Designing a nanobody against antibiotic biosynthesis monooxygenase

The target is an antibiotic biosynthesis monooxygenase from a Gammaproteobacteria bacterium: MAVVLTGYIKVSRSERRVIQQHLAQHIQNTRQEAGCLAFEVNQSAEDDCVFTVFECFKDQAAFESHQARVKVSLWGEISRNAERVYSIETRDAATSVKAL

The starting binder is a nanobody, numbered sequentially along its chain: QVQLVESGGGLVQAGGSLRLSCAASRRIGDRFAVAWFRQAPGKEREFVAKIQWRFGFPTYGDSVKGRFTISRDKGKNTVYLQMDSLKPEDTAVYYCAAHELRPYRIVTEEDYYWGQGTQVTVSS

Folding the sequences together gives this model.
């Protein structure tokens, strides 16, 4: 079951530049994780303190490994105060949602 | 409790276009997302598109990327799905669904507020 995360982070104006400076390395580090299928982070054209996030991991274990690595990483430290507003779902062909 | 009502479904020829609407019974909060799902006969329900309410950031399923556009109008409390270049395989009941956005929590089917669905039929 793939894990798909969509949403955004919002950072303070004072933190915006340091987030921008470290974003490329964070993306590279995440894309190198064995279970990472997709990882995209883009600064919003409408609000430069907002960064859109799209993540896809092959399974829940890969997603949890990613979260554990980020928690102790430089990125985790510099982004610790970011507002995180996410939708996290499993992508499972066998999971059905009834229409009632 | 929010209620969602889909409209705009119908019959259309392949290559055509259709626009679905999803009206909410009360104001959708900035910490919500609204999604479209579809279910074709004999298939599991499939994710189509999702839009974050506050800033309008969209995401799409692979099968519709580039052909479908999700949007919202905060003033009308409504989400739209513009479906272009329709194919017979897009034939399905389309459902609007909303959920509260929460960090670090995997969304389950019970977290969604579901509409009743609208039928889209694409003839060849």
């Amino acid at each position: 079951m793939a894990v798909v995360l969509t949403g955004y982070i919002k950072v303070s104006r004072s933190e915006r530049r340091v987030i921008q400076q470290h974003l490329a390395q964070h993306i590279q580090n995440t894309r190198q994780e064995a279970g990472c299928l997709a990882f995209e982070v883009n600064q919003s054209a409408e609000d430069d303190c907002v960064f859109t996030v799209f993540e896809c991991f092959k399974d829940q274990a890969a997603f949890e490994s990613h979260q554990a690595r980020v928690k102790v990483s430089l990125w985790g430290e510099i982004s610790r105060n970011a507002e995180r507003v996410y939708s996290i779902e499993t992508r499972d062909a066998a999971t059905s949602v009834k229409a009632l | 409790q929010v209620q969602l009502v889909e409209s705009g479904g119908g019959l259309v020829q392949a290559g055509g276009s259709l626009r679905l609407s999803c009206a909410a019974s009360r104001r959708i909060g900035d910490r919500f997302a609204v999604a479209w799902f579809r279910q074709a006969p004999g298939k599991e329900r499939e994710f189509v598109a999702k839009i974050q309410w506050r800033f309008g950031f969209p995401t799409y399923g692979d099968s519709v990327k580039g052909r479908f556009t999700i949007s919202r109008d905060k003033g009308k409390n409504t989400v739209y799905l513009q479906m272009d270049s329709l194919k017979p395989e897009d034939t399905a009941v389309y459902y609007c669904a909303a959920h509260e956005l929460r960090p670090y929590r995997i969304v389950t089917e019970e977290d969604y507020y579901w509409g009743q669905g609208t039928q889209v039929t694409v003839s060849s």

All structures and binding effects described here are computed, not measured.

1. The starting design is the first incumbent. In its CDR3, Y104 hydrogen-bonds to target R84, and R105 grazes target I88. Does Y104→A + R105→F push predicted affinity up or down?

Result: Down. No reliable binding pose emerges. Alanine cannot reproduce tyrosine's side-chain hydrogen bond, which may matter, but either replacement could be responsible.

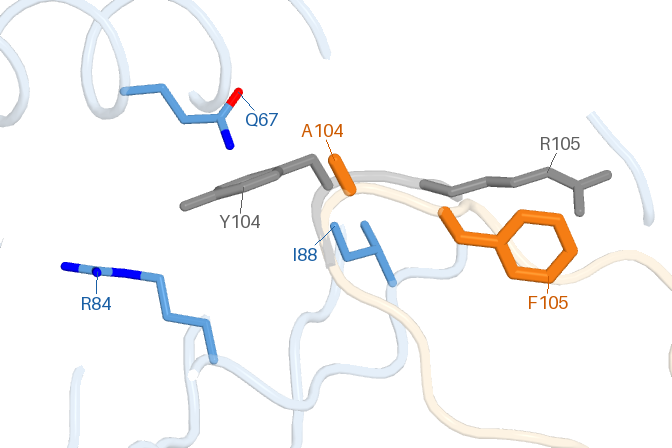
Y104→A + R105→F near target Q67, R84 and I88, with old side chains gray, new ones orange and target residues blue. In every panel, a dashed line is a polar contact in that particular model; the description keeps to bonds found in a majority of the models.

2. Binder T59 in CDR2 rests on target T6, while H99 in CDR3 touches and hydrogen-bonds to target S87. Would you expect T59→W + H99→I to destabilise the complex?

Result: No, the complex is predicted to be greatly stabilised, and this candidate becomes the incumbent. W59 covers target T6, G7 and F54, while I99 makes no lasting contact. Binder K50 gains a hydrogen bond to target T6, and binder P103 meets target Y86. The broad indole ring plausibly drives the gain by burying more surface, though it is not tested alone.

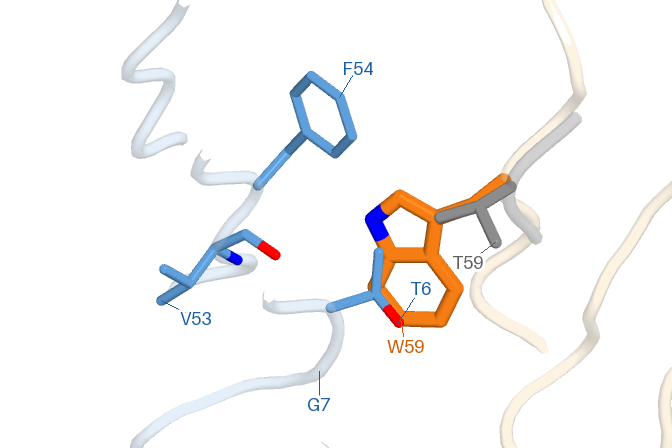
T59→W beside target T6, G7, V53 and F54.

3. Binder F55 in CDR2 lies against target Y8 and V50, and Y112 in CDR3 hydrogen-bonds to target E89. What is F55→S + Y112→F likely to do to binding?

Result: Likely diminish it sharply. The model finds no convincing pose. Small, polar serine is probably a poor substitute for a ring on this hydrophobic patch, and F112 also lacks the hydroxyl that bonded to the target.

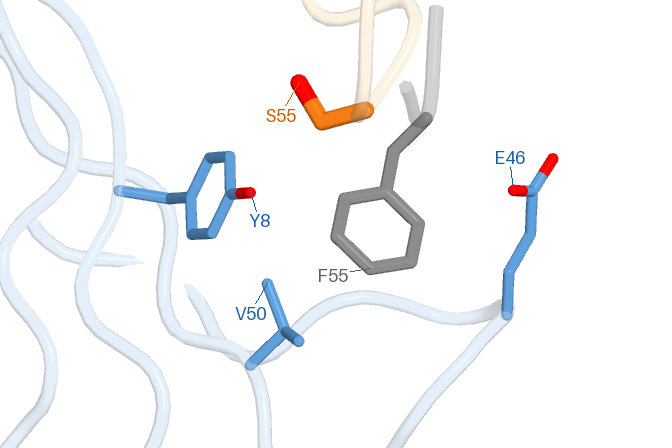
F55→S near target Y8, E46 and V50.

4. Binder Y104 now leans on target R84, and Y112 still bonds to target E89. Compared with the incumbent, does Y104→F + Y112→K improve binding?

Result: No, predicted binding declines. F104 keeps the contact, but K112 forms no stable salt bridge despite its complementary charge. Binder R31 and K50 gain hydrogen bonds to the target backbone at R84 and T6, respectively, and binder P58 reaches target L100. These additions bring no net benefit, and the contacts do not settle why.

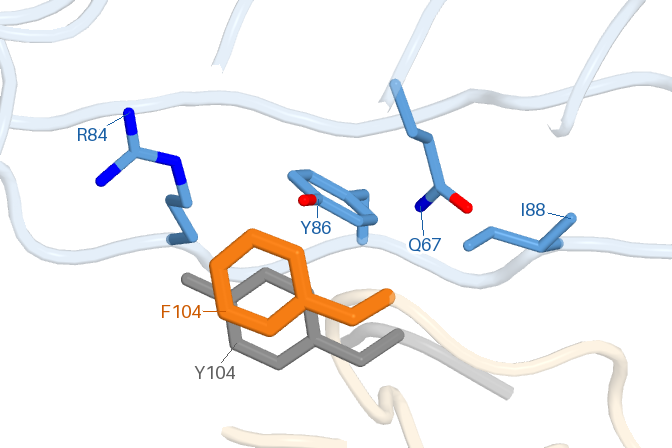
Y104→F among target Q67, R84, Y86 and I88.

5. Binder F55 covers target Y8 and V50. In CDR3, V107 pairs its backbone with target I88 and touches target E89. How would you rate F55→A + V107→N for binding?

Result: Very harmful, most likely. The pose becomes uncertain. Losing the F55 ring again coincides with a large drop. Asparagine also favors extended backbones less than valine does, so it may disturb the pairing.

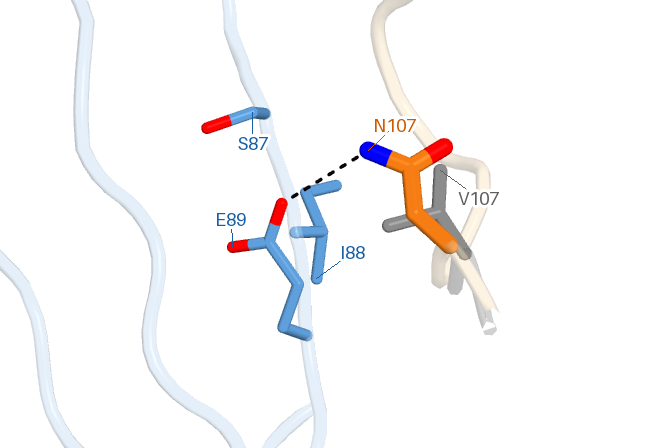
V107→N alongside target S87, I88 and E89.

6. Binder R105 only brushes target I88, while Y112 donates a hydrogen bond to target E89. Does R105→G + Y112→F move predicted affinity up or down?

Result: Down. G105 remains marginal and F112 has no consistent contact. Binder V107 picks up target S87, but binder P103 leaves target Y86. Glycine may loosen CDR3, although its effect cannot be separated from the lost hydrogen bond.

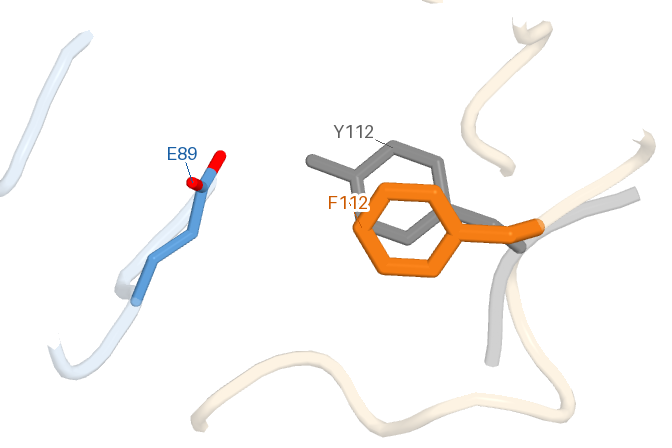
Y112→F near target E89.

7. Binder K50 in CDR2 hydrogen-bonds to target T6 and S87 and forms a salt bridge with target E89. L101 in CDR3 lies across target V85, Y86 and S87. Would K50→S + L101→P destabilise the complex?

Result: No, it is predicted to be much more stable, making this the incumbent. S50 just grazes target T6, and P101 touches target Y86 and S87. Binder R31 gains target V85 and binder I106 gains target V3, while binder R102 and P103 lose their links to target Y86. The lost polar bonds make the gain hard to explain from contacts. Perhaps proline preorganises the loop, or serine avoids the cost of burying a lysine.

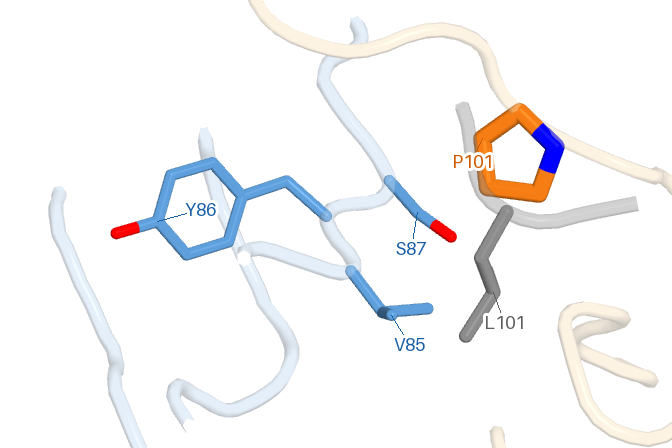
L101→P against target V85, Y86 and S87.

8. Binder S50 skims target T6. R54, also in CDR2, hydrogen-bonds to target Y8 and forms a salt bridge with target E83, close to the like-charged target K10. What should S50→A + R54→S do to binding?

Result: Likely weaken it greatly. No dependable pose is found. Serine would relieve any repulsion from target K10 but cannot form the salt bridge, which may be worth more. The missing hydroxyl at binder position 50 could contribute too.

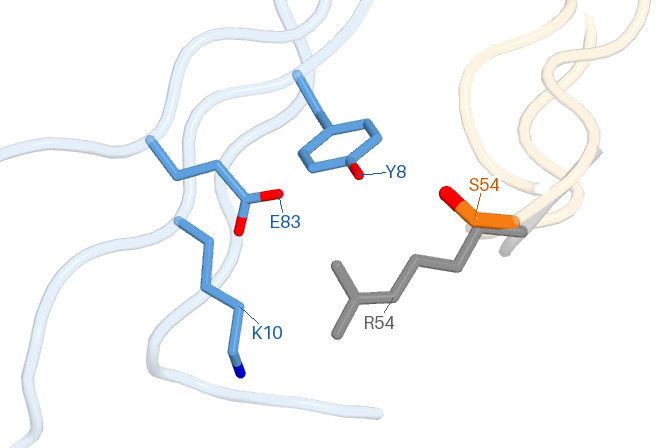
R54→S overlaid on the incumbent's pose, near target Y8, K10 and E83.

9. Binder S50 and R105 make only glancing contact, with target T6 and I88 respectively. Does S50→G + R105→L bind better than the incumbent?

Result: No, predicted binding falls steeply. G50 has no persistent contact and L105 stays peripheral. Binder P103 gains target Y86, binder P101 loses target S87, and binder I106 trades target V3 for T90. These shifts suggest that residues with little direct contact can still help position CDR3.

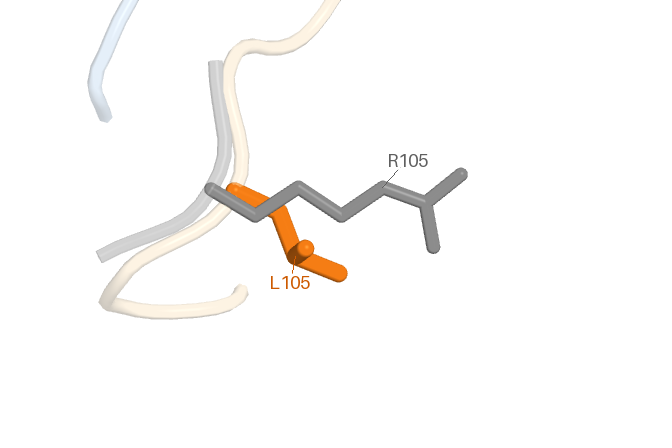
R105→L, with no target residue close enough to be drawn.

10. Binder S50 sits at the edge of target T6, and F55 rests on target Y8 and V50. How do you rate S50→D + F55→L?

Result: Most likely very harmful to binding. D50 places a negative charge near target E89, where repulsion is plausible. L55 keeps the ring's partners and binder P101 gains target V85, but binder F57 loses target S44 and V50. Both electrostatics and poorer CDR2 packing may be involved.

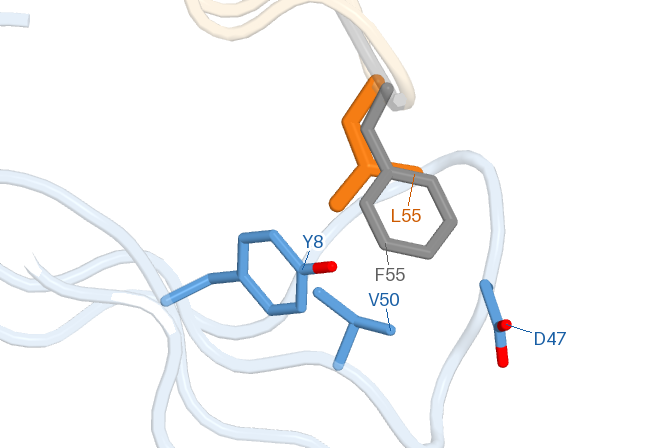
F55→L near target Y8, D47 and V50.

11. In CDR3, binder I106 touches target V3, Q60, I88 and E89, and Y112 hydrogen-bonds to target E89. Does I106→T + Y112→L send predicted affinity up or down?

Result: Up, and this candidate takes over as the incumbent. T106 touches only target I88, and L112 has no regular partner. Binder R102 regains its backbone bond with target Y86, and the backbone of binder Y104 bonds to target Q67. Binder P101 moves from target Y86 and S87 to V85, while binder V107 releases target E89. The smaller threonine may let the loop settle into better backbone pairing. The Y112 hydrogen bond appears dispensable in this combination.

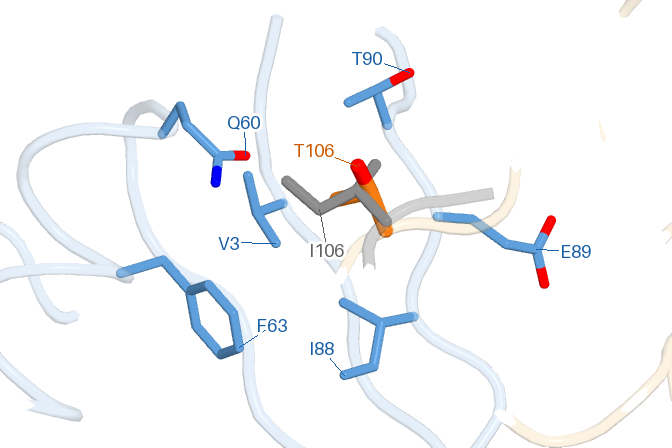
I106→T among target V3, Q60, F63, I88, E89 and T90.

12. Binder F55 contacts target Y8 and V50, while Y104 lies on target R84 and bonds through its backbone to target Q67. Would you expect F55→I + Y104→L to destabilise the complex?

Result: Yes, severely, according to the prediction. The pose shifts. I55 retains only target Y8, L104 merely brushes target I88, and binder F57 loses target Y8 and V50. Branched aliphatic side chains may fit these surfaces less well than flat rings.

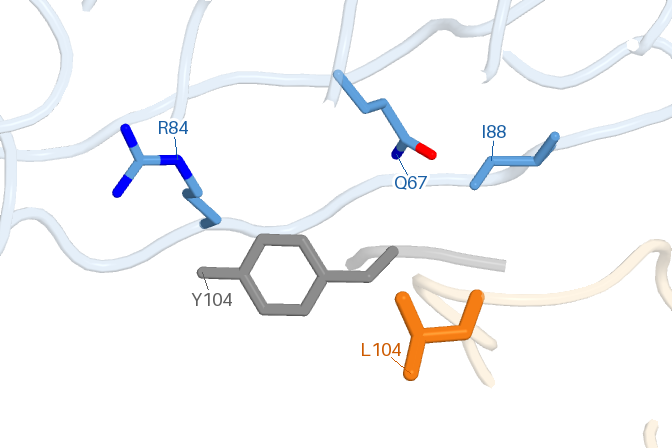
Y104→L near target Q67, R84 and I88.

13. Binder A33 in CDR1 lightly touches target S87, as S50 does target T6. What is the likely effect of A33→G + S50→Y on binding?

Result: Likely a large loss, with no trustworthy pose. Tyrosine may crowd a position where serine suffices, and glycine may make the base of CDR1 too flexible.

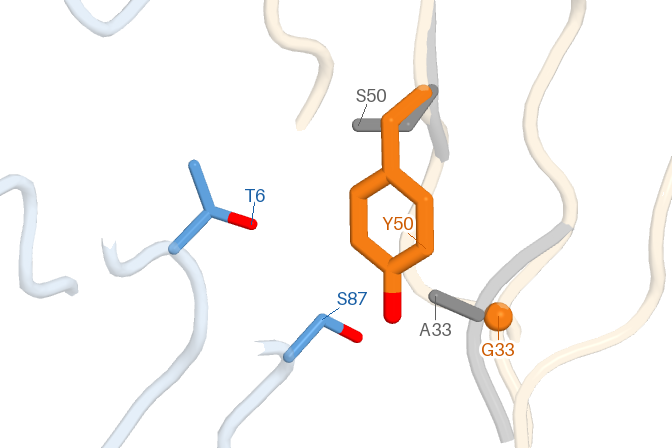
A33→G + S50→Y overlaid on the incumbent's pose, near target T6 and S87.

14. Binder R31 in CDR1 forms a salt bridge with target E83 and touches target V85. Y104 engages target Q67 and R84. Does R31→Y + Y104→R improve on the incumbent?

Result: No, predicted binding is far poorer, and the model cannot place the binder reliably. Y31 gives up the charge that complements target E83, while R104 could repel target R84.

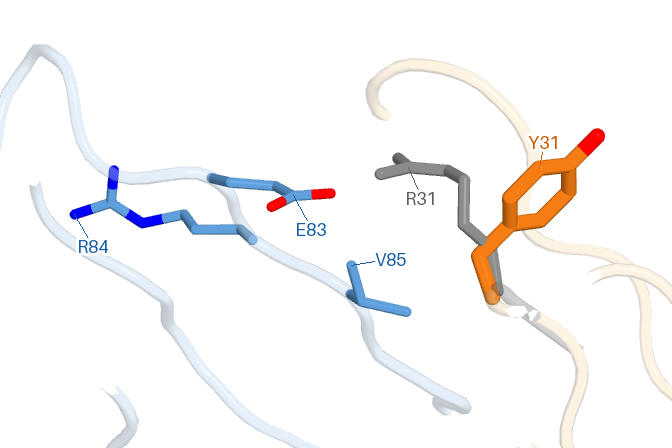
R31→Y overlaid on the incumbent's pose, beside target E83, R84 and V85.

15. Binder P101 rests on target V85, and T106 on target I88. What is your verdict on P101→I + T106→L?

Result: Very harmful to binding, most likely. No clear pose emerges. The candidate removes proline's backbone restraint and adds bulk at position 106, either of which could unsettle CDR3.

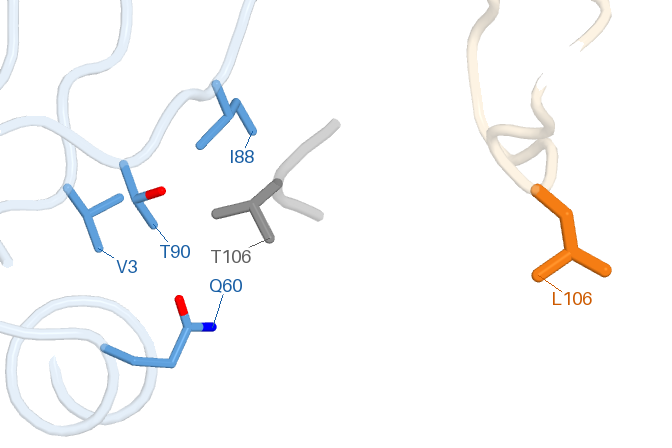
T106→L overlaid on the incumbent's pose, near target V3, Q60, I88 and T90.

16. Binder R31 pairs with target E83 and contacts target V85, while T106 touches target I88. Does R31→Y + T106→I raise or lower predicted affinity?

Result: It lowers it greatly and leaves the pose unresolved. Earlier incumbents dock with I106, whereas both R31→Y candidates lack a reliable pose. The lost salt bridge is therefore the stronger suspect, though not isolated.

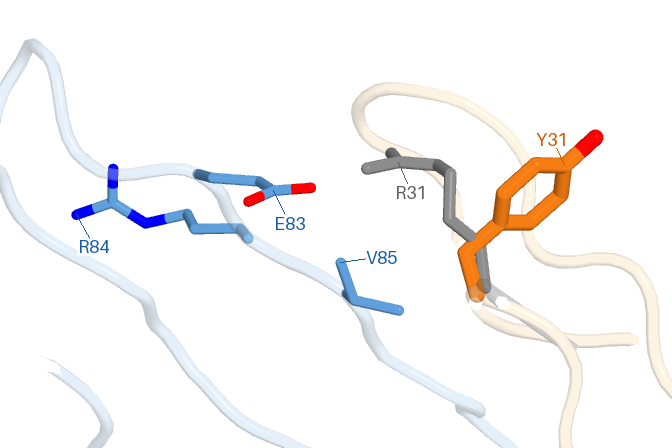
R31→Y superimposed on the incumbent's pose, with target E83, R84 and V85.

17. Binder R54 forms a salt bridge with target E83 near target K10, and R102 in CDR3 pairs its backbone with target Y86. Would R54→Q + R102→L destabilise the complex?

Result: Yes, it is likely to be strongly destabilised, and no credible pose is found. Leucine can in principle keep a backbone bond, but glutamine cannot supply arginine's charge, which points tentatively to position 54.

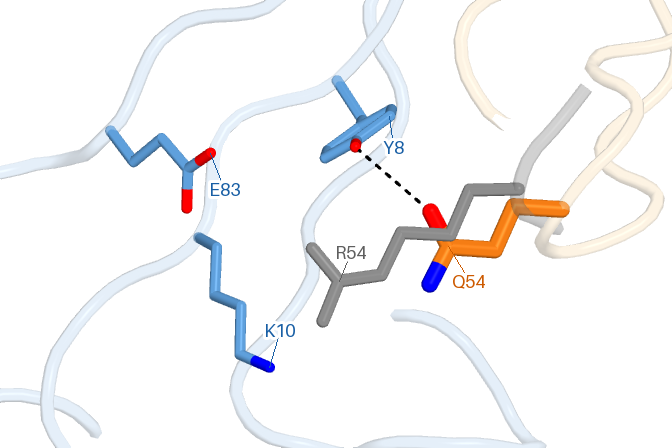
R54→Q near target Y8, K10 and E83.

18. Binder R54 pairs with target E83, and F57 in CDR2 spans target Y8, S44, V50 and T52. What is R54→V + F57→I likely to do to binding?

Result: Likely reduce it drastically. The binder's placement is again uncertain. Valine removes the salt bridge, and isoleucine probably cannot cover the same surface as the ring.

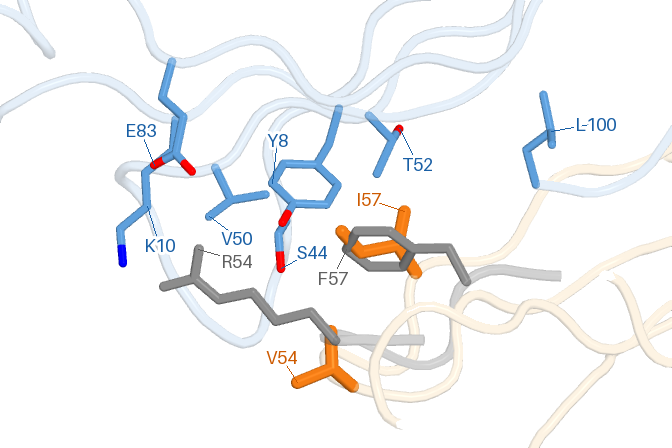
R54→V + F57→I overlaid near target Y8, K10, S44, V50, T52 and E83.

The best design is candidate 11, carrying K50→S + T59→W + H99→I + L101→P + I106→T + Y112→L. It is predicted to bind far better than the start, with a confidently modelled interface.

Its sequence is: QVQLVESGGGLVQAGGSLRLSCAASRRIGDRFAVAWFRQAPGKEREFVASIQWRFGFPWYGDSVKGRFTISRDKGKNTVYLQMDSLKPEDTAVYYCAAIEPRPYRTVTEEDLYWGQGTQVTVSS

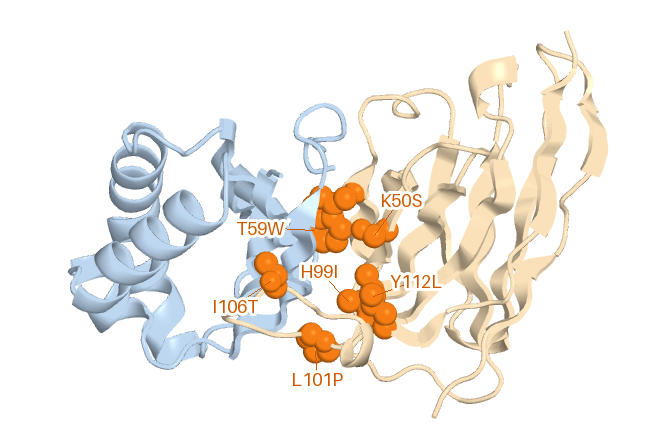
The final complex, with the target pale blue, the binder pale orange and side chains that differ from the start as orange spheres.

Since every candidate pairs two replacements, the preferences of single positions remain inferences. The predictions favor aromatic CDR2 side chains on the target's sheet: binder F55 and F57 around target Y8 and V50, and binder W59 over target T6, G7 and F54. They also favor positive charge facing target E83, supplied by binder R31 and R54, despite the nearby target K10.

Along the target strand from R84 to I88, the favored CDR3 pairs its backbone through R102 and V107, with rigid P101 on target V85, aromatic Y104 on target R84 and compact T106 on target I88. Small, polar serine is favored at binder position 50. Polar bonds to target E89 appear optional, and the best design has none.

The predictions argue against removing the CDR2 rings, neutralising either arginine facing target E83, or putting acid or bulk at binder position 50. They also counsel caution with seemingly idle residues: every candidate replacing binder S50 or R105 is predicted to bind less well than its incumbent.